# Changing a minibinder against a pyridoxamine 5'-phosphate oxidase domain protein

The target was a pyridoxamine 5'-phosphate oxidase N-terminal domain-containing protein, possibly just one domain of it. Its binding site spanned helices, strands and loops, mixing aromatic and aliphatic side chains with lysines and other polar groups.

Target sequence: MTNVEKISEFLTQAKVFTFLTVDNGQPKGRPFGFHLVDGDRIYFGTGTFKNCFKQLSADPHVEVMAVNGGKFMRYDGLAKIVKDDALLAKVHEAMPQLKETYDKNGWEIVLFYLENGHAEIRGLFEVEEEFDV

The starting design, a helical minibinder of 79 residues: MSERERQLEELAEKMRAMGFAEDQVEAIVEVAADDPEILAAALFLVNNGSADEAKADIVDMLGRNPKFQEVLKRAQERR

Nothing here was measured: the structures were predicted, and every binding outcome was inferred from them. Changes were made only to the binder, and each design was compared with the baseline, the best design up to that point.

Design 1. Changing Ala56 to Glu in helix 4 and Gln69 to Arg in helix 5 greatly reduced predicted binding. Ala56 had nestled against the target's Phe49, Tyr102 and Trp107. Glutamate added a salt bridge to the target's Lys50, but the binder's Asp60 lost its own, while Arg69 kept a hydrogen bond to the target's Ala94 backbone. A larger, charged group may have fitted poorly among those rings.

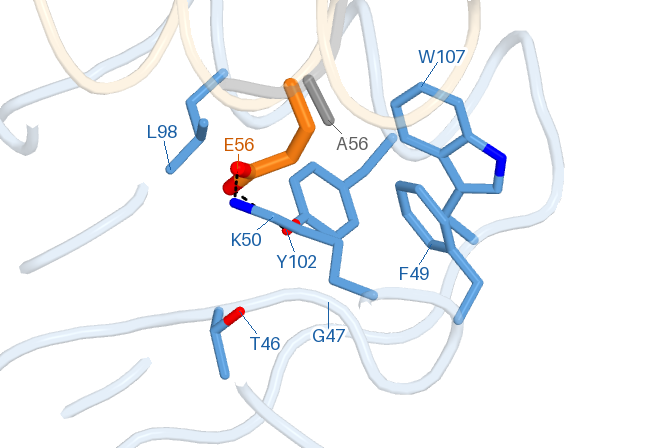
Ala56 to Glu, with the old side chain gray, the new one orange, and target residues including Phe49, Lys50, Tyr102 and Trp107 blue. Each close-up shows one of several predicted models, with close polar atoms joined by dashes; the text follows the consensus of the predictions, so the two can differ.

Design 2. Asp52 to Asn in helix 4, with Leu72 to Ile in helix 5, was predicted to be neutral. Asparagine stayed against the target's Trp107 but left Phe49, and isoleucine met the target's Gln97 as leucine had. Neither conservative change was kept.

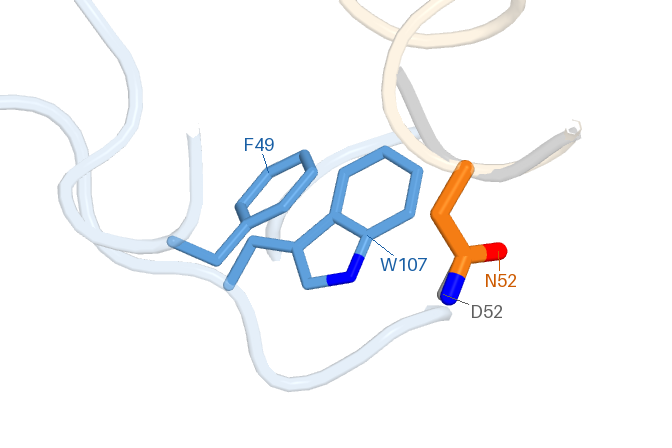
Asp52 to Asn beside the target's Phe49 and Trp107.

Design 3. With Gln24 to Leu in helix 2, Glu37 to Gln in helix 3 and Gln76 to Arg in helix 5, the design ranked higher and became the baseline. Arg76 traded a hydrogen bond with the target's Gln97 for a salt bridge with Glu100. Leu24 gave up a hydrogen bond to the target's Thr101, and position 37 still only grazed the surface. No single change could be credited.

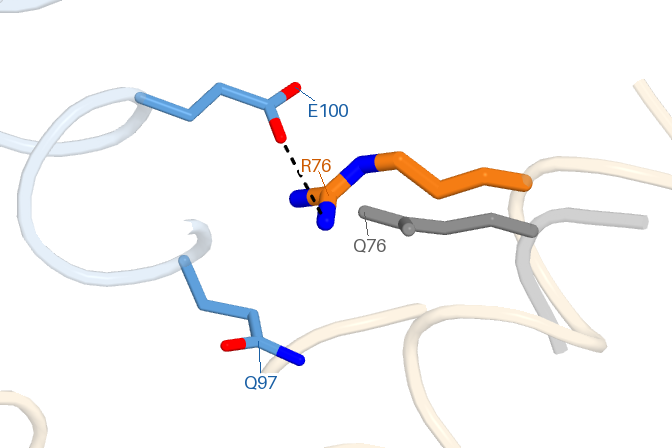
Gln76 to Arg near the target's Gln97 and Glu100.

Design 4. Arg64 to Leu, in the loop after helix 4, together with Gln69 to Glu and Arg76 to Met, left predicted binding about unchanged. Leucine preserved contact with the target's Phe34 and Met95. Hydrogen bonds to the target's His35 and Ala94 backbones disappeared, as did the Glu100 salt bridge, suggesting that these polar links were dispensable. The baseline stayed.

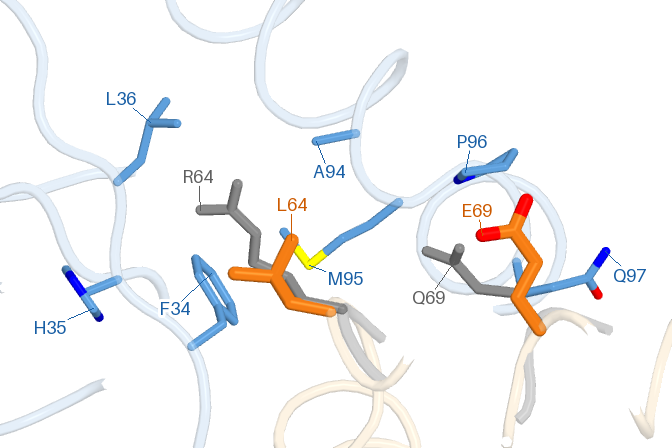
Arg64 to Leu and Gln69 to Glu, with the target's Phe34, His35, Ala94, Met95 and Pro96.

Design 5. Three changes in helix 4, Asp52 to Glu, Ala56 to Ile and Val59 to Ile, were strongly disfavored by the calculation. Ile56 reached the target's Leu98 and Thr101 but lost Phe49, which Glu52 also left, and Ile59 shifted from Thr101 to Gln97. The binder's Glu53 lost its hydrogen bond to the target's Asn51 backbone. The added bulk may have unseated the helix.

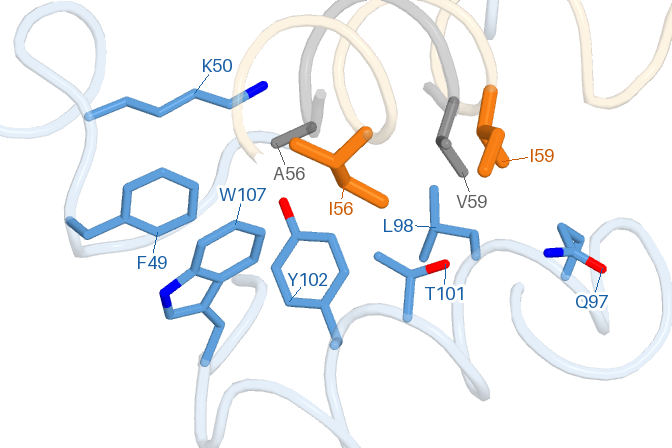
Ala56 to Ile and Val59 to Ile among the target's Phe49, Leu98, Thr101, Tyr102 and Trp107.

Design 6. Gln37 to Tyr and Arg76 to Lys ranked about level with the baseline and were not kept. Tyrosine turned a glancing contact with the target's Val16 into a firmer one. Lysine, also long and positively charged, preserved the salt bridge to the target's Glu100 and hydrogen-bonded to Gln97.

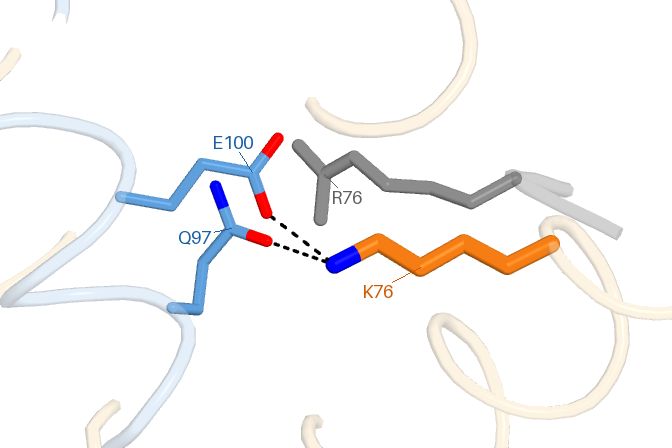
Arg76 to Lys with the target's Gln97 and Glu100.

Design 7. For Glu53 to Lys and Asp57 to Tyr, both in helix 4, the predicted effect was strongly negative. Both acids had met the target's Lys50, Asp57 through a salt bridge. The variant could not be placed reliably, so its contacts were unknown, but removing two negative charges and adding a positive one beside a lysine was a plausible cause.

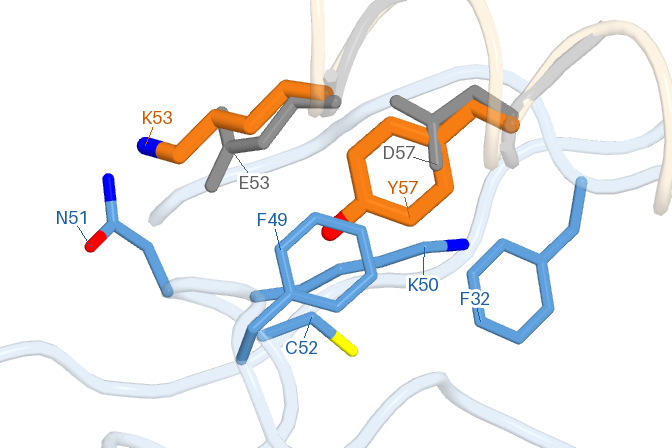
Glu53 to Lys and Asp57 to Tyr, laid onto the earlier design's pose near the target's Phe49, Lys50 and Asn51.

Design 8. The calculation was indifferent to Asp35 to Pro, in the loop before helix 3, paired with Arg76 to Gln. Salt bridges to the target's Lys15 and Glu100 both gave way to faint contacts. Such bridges may add little where water competes for the charges. The baseline remained.

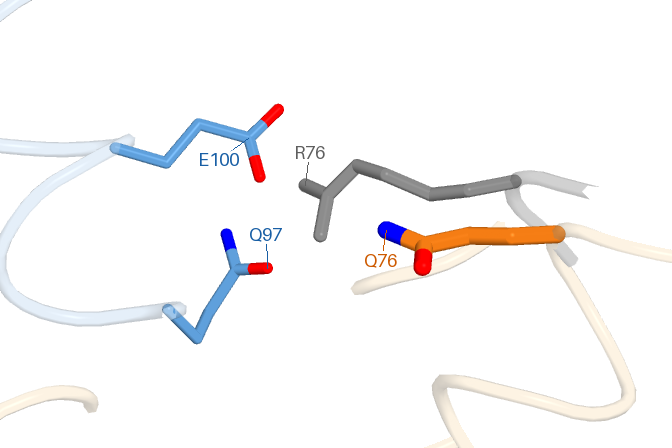
Arg76 to Gln beside the target's Gln97 and Glu100.

Design 9. Met61 to Leu in helix 4 and Arg64 to Ala improved predicted binding, and both were carried forward. Leucine kept the target's Val16 and exchanged Gly33 for Phe32. Alanine still touched the target's Phe34 and Met95, without arginine's hydrogen bond to the His35 backbone. Less flexible nonpolar side chains may have suited this greasy patch, though their contributions were not separated.

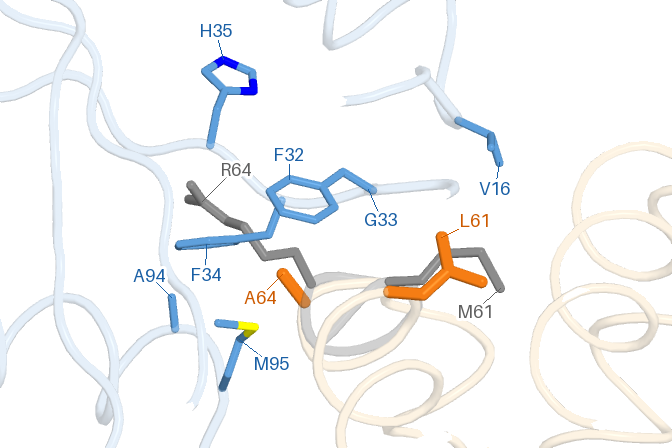
Arg64 to Ala and Met61 to Leu, with the target's Val16, Phe32, Gly33, Phe34 and Met95.

Design 10. Gly63 to Leu, at the end of helix 4, and Ala64 to Phe were predicted to be strongly deleterious. Glycine had only brushed the target's Ala94 and Met95, whereas leucine pressed against Gln97 and Leu98. Phenylalanine met the same partners as alanine, and contacts were lost at binder positions 24, 37 and 53. Since position 64 had accommodated large residues before, crowding at 63 seemed likelier.

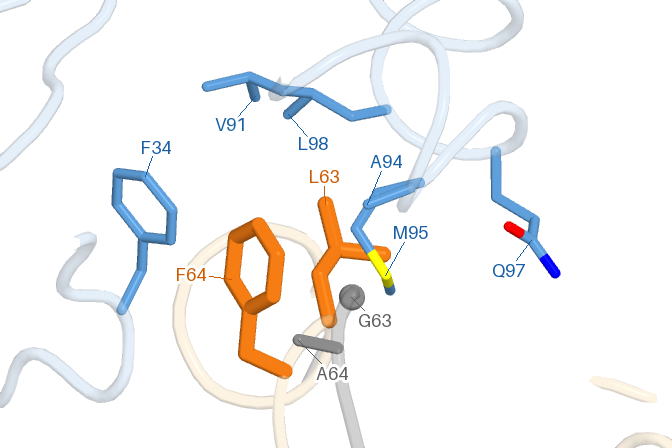
Ala64 to Phe and Gly63 to Leu near the target's Phe34, Ala94, Met95, Gln97 and Leu98.

Design 11. The combination of Ala41 to Lys in helix 3 and Arg76 to Gln ranked far lower. Alanine had rested on the target's Pro31; lysine reached Val16 as well, bringing a charge to a nonpolar surface. The binder's Phe44 lost contact with the target's Arg30. Gln76 again lacked the salt bridge, but that had been tolerated in design 8, pointing toward Lys41.

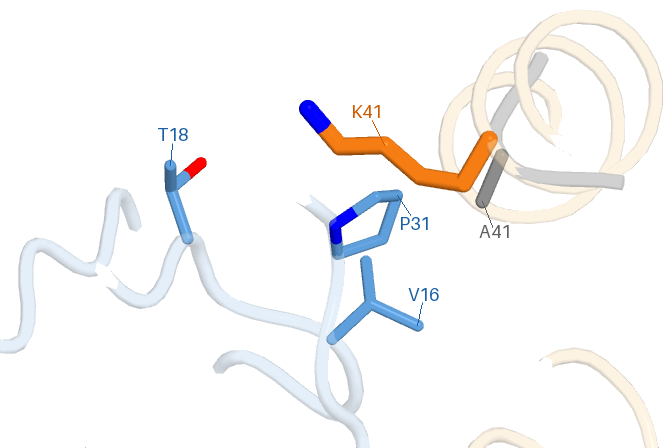
Ala41 to Lys with the target's Val16, Thr18 and Pro31.

Design 12. Predicted binding fell sharply with Ala41 to Thr and Glu53 to Phe. Threonine still touched the target's Pro31, but the binder's neighboring Phe44 lost both Arg30 and Pro31. Phe53 stayed against the target's Phe49 yet could not make glutamate's hydrogen bond to the Asn51 backbone. Either change could have been responsible.

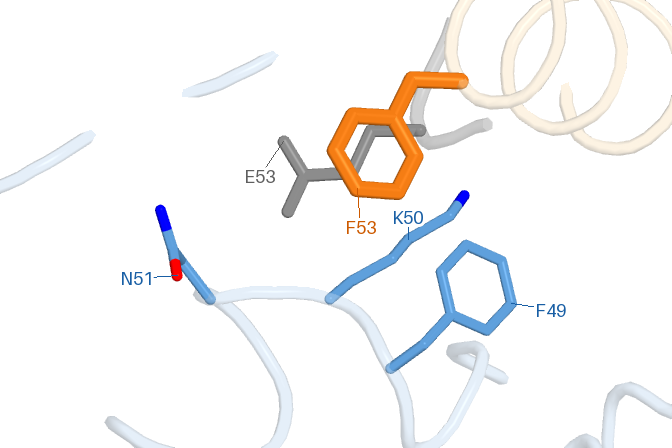
Glu53 to Phe beside the target's Phe49, Lys50 and Asn51.

Design 13. Leu72 to Ile and Arg76 to His had a roughly neutral predicted effect, leaving the baseline in place. Isoleucine again maintained contact with the target's Gln97. Histidine lost arginine's bonds to the target's Gln97 and Glu100, another sign that position 76 was permissive.

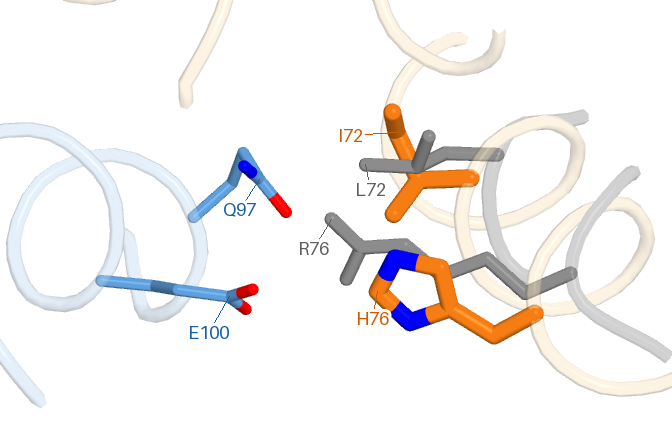
Arg76 to His and Leu72 to Ile near the target's Gln97 and Glu100.

Design 14. Lys55 to Leu and Asp60 to Glu, both in helix 4, were favored by the calculation and entered the baseline. Leucine lay against the target's Thr101 and Trp107 as lysine had, perhaps suiting the tryptophan ring better without a charge. Glu60 kept the salt bridge to the target's Lys50, but left Tyr102, losing a hydrogen bond, and met Leu98 instead.

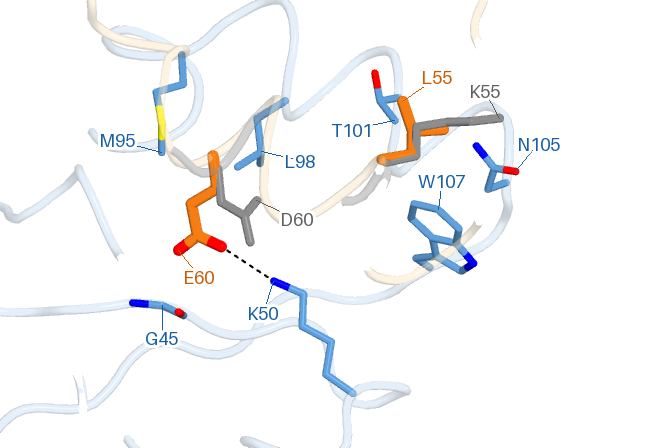
Asp60 to Glu and Lys55 to Leu, with the target's Lys50, Leu98, Thr101 and Trp107.

Design 15. Asp35 to Asn with Glu53 to Trp was heavily disfavored by the calculation. Asparagine dropped the salt bridge to the target's Lys15, a loss tolerated in design 8. Tryptophan lay against the target's Phe49 and Asn51 but gave up the Lys50 contact and the backbone hydrogen bond, making position 53 the likelier cause.

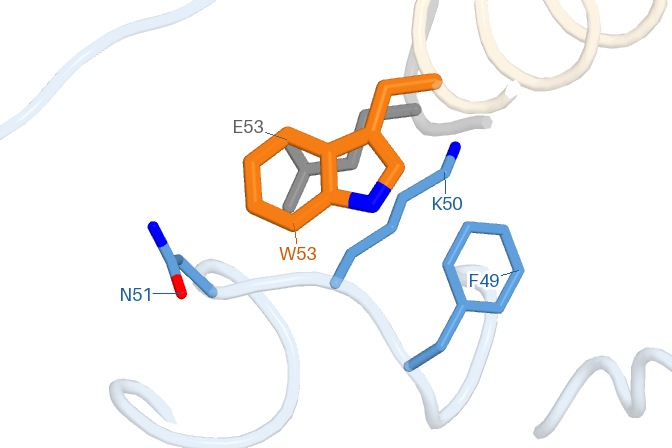
Glu53 to Trp with the target's Phe49, Lys50 and Asn51.

Design 16. After Gln37 to Arg and Glu60 to Asp, predicted binding was essentially unchanged, and the baseline stood. Arginine kept glutamine's hydrogen bond to the target's Ala14 backbone and added one to Gln13. Aspartate regained the target's Tyr102 while holding Lys50. Either acid seemed to serve, hinting that Leu55 had mattered more in design 14, although Arg37 clouded the comparison.

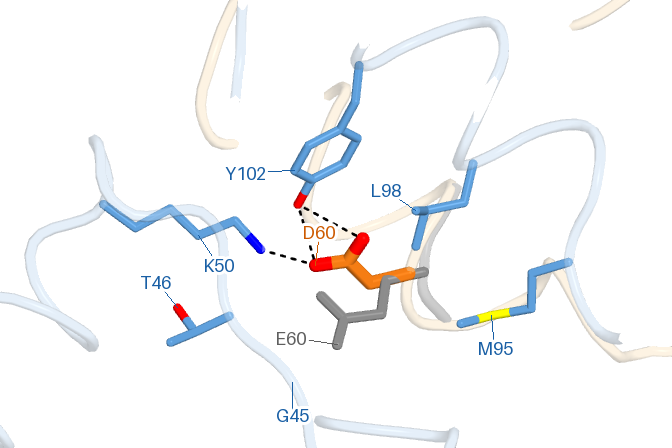
Glu60 to Asp among the target's Lys50, Leu98 and Tyr102.

Design 17. Changing Gln37 to Phe and Gly63 to Arg produced a much lower ranking. Phenylalanine exchanged the Ala14 hydrogen bond for contact with the target's Val16. Arginine reached the target's Phe34, Ala94 and Met95, but the binder shifted and its Glu53 lost hold of the target's Lys50 and Asn51. With tyrosine already tolerated at 37, lack of room at 63 was the more plausible explanation.

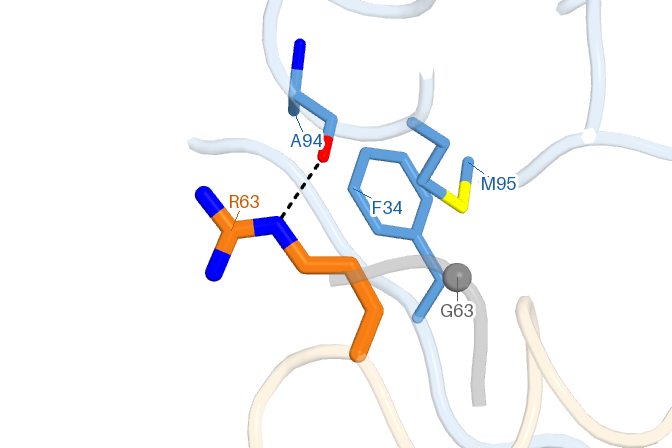
Gly63 to Arg beside the target's Phe34, Ala94 and Met95.

Design 18. Leu24 to Glu and Phe44 to Arg, in helices 2 and 3, reduced predicted binding. Glutamate lost leucine's contact with the target's Gln97 and only skimmed Thr101. Arg44 kept the target's Pro31 but lost Arg30, possibly because like charges repel where an aromatic ring could lie comfortably.

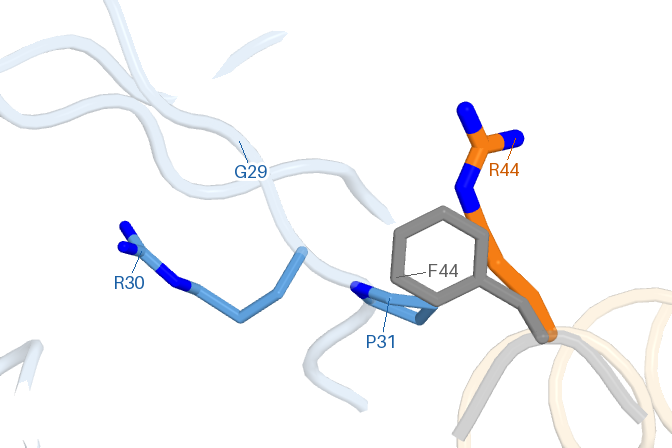
Phe44 to Arg near the target's Gly29, Arg30 and Pro31.

Design 19. Glu53 to Ser, Ala56 to Ile and Glu60 to Arg together had a large negative predicted effect. Serine hydrogen-bonded to the target's Lys50 but lost Phe49 and Asn51, and isoleucine again enlarged position 56, adding the target's Thr101. Arg60 abandoned the Lys50 salt bridge for the target's Phe32, Phe34 and Gly45. The new contacts apparently could not offset two lost acids and the added bulk.

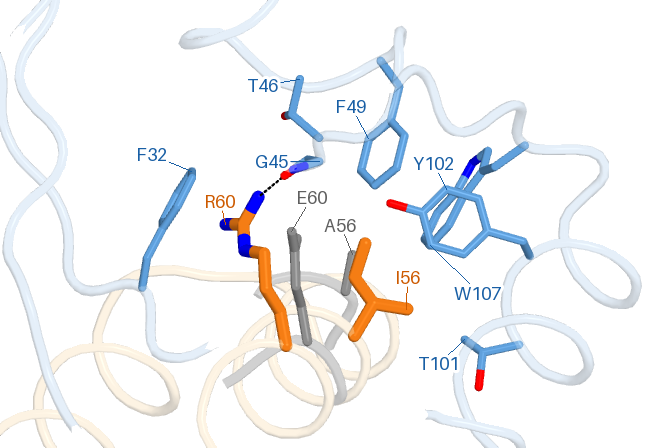
Glu60 to Arg and Ala56 to Ile, with the target's Phe32, Gly45, Phe49, Tyr102 and Trp107.

Design 14 was the best overall, ranking far higher than the start with a confidently predicted interface. It carried Gln24 to Leu, Glu37 to Gln, Lys55 to Leu, Asp60 to Glu, Met61 to Leu, Arg64 to Ala and Gln76 to Arg.

Final sequence: MSERERQLEELAEKMRAMGFAEDLVEAIVEVAADDPQILAAALFLVNNGSADEALADIVELLGANPKFQEVLKRARERR

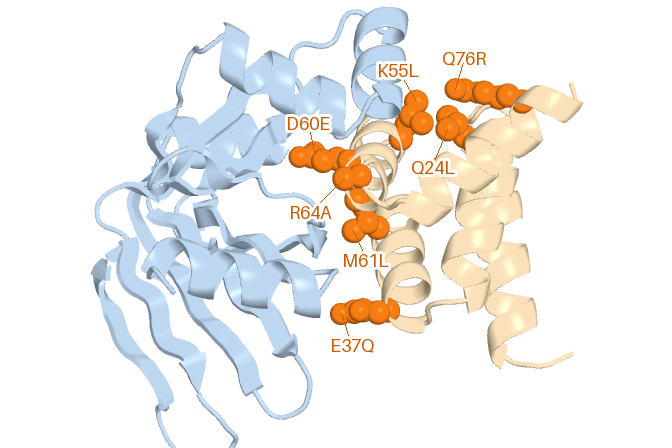
The whole final complex, with the target pale blue, the binder pale orange and side chains that differ from the start as orange spheres.

Because changes always came in groups, preferences at single positions remained inferences. The predictions favored an interface carried by the binder's helix 4, with acids at 53, 57 and 60 around the target's Lys50 and Glu53 also bonding to the Asn51 backbone. They favored a small Ala56 against the target's Phe49, Tyr102 and Trp107, with nonpolar Leu55 and Val59 nearby, and Leu61 and Ala64 toward the target's Val16 and Phe34. On helix 3, they favored Ala41 and the aromatic Phe44 over the target's Pro31.

Binder positions 35, 37, 72 and 76 appeared more forgiving, and the salt bridges to the target's Lys15 and Glu100 looked optional. What the predictions argued against was replacing the acids around the target's Lys50, especially Glu53, or enlarging the binder's Ala41, Ala56 or Gly63. Every design that did so ranked far lower, even when the new side chain touched more of the target.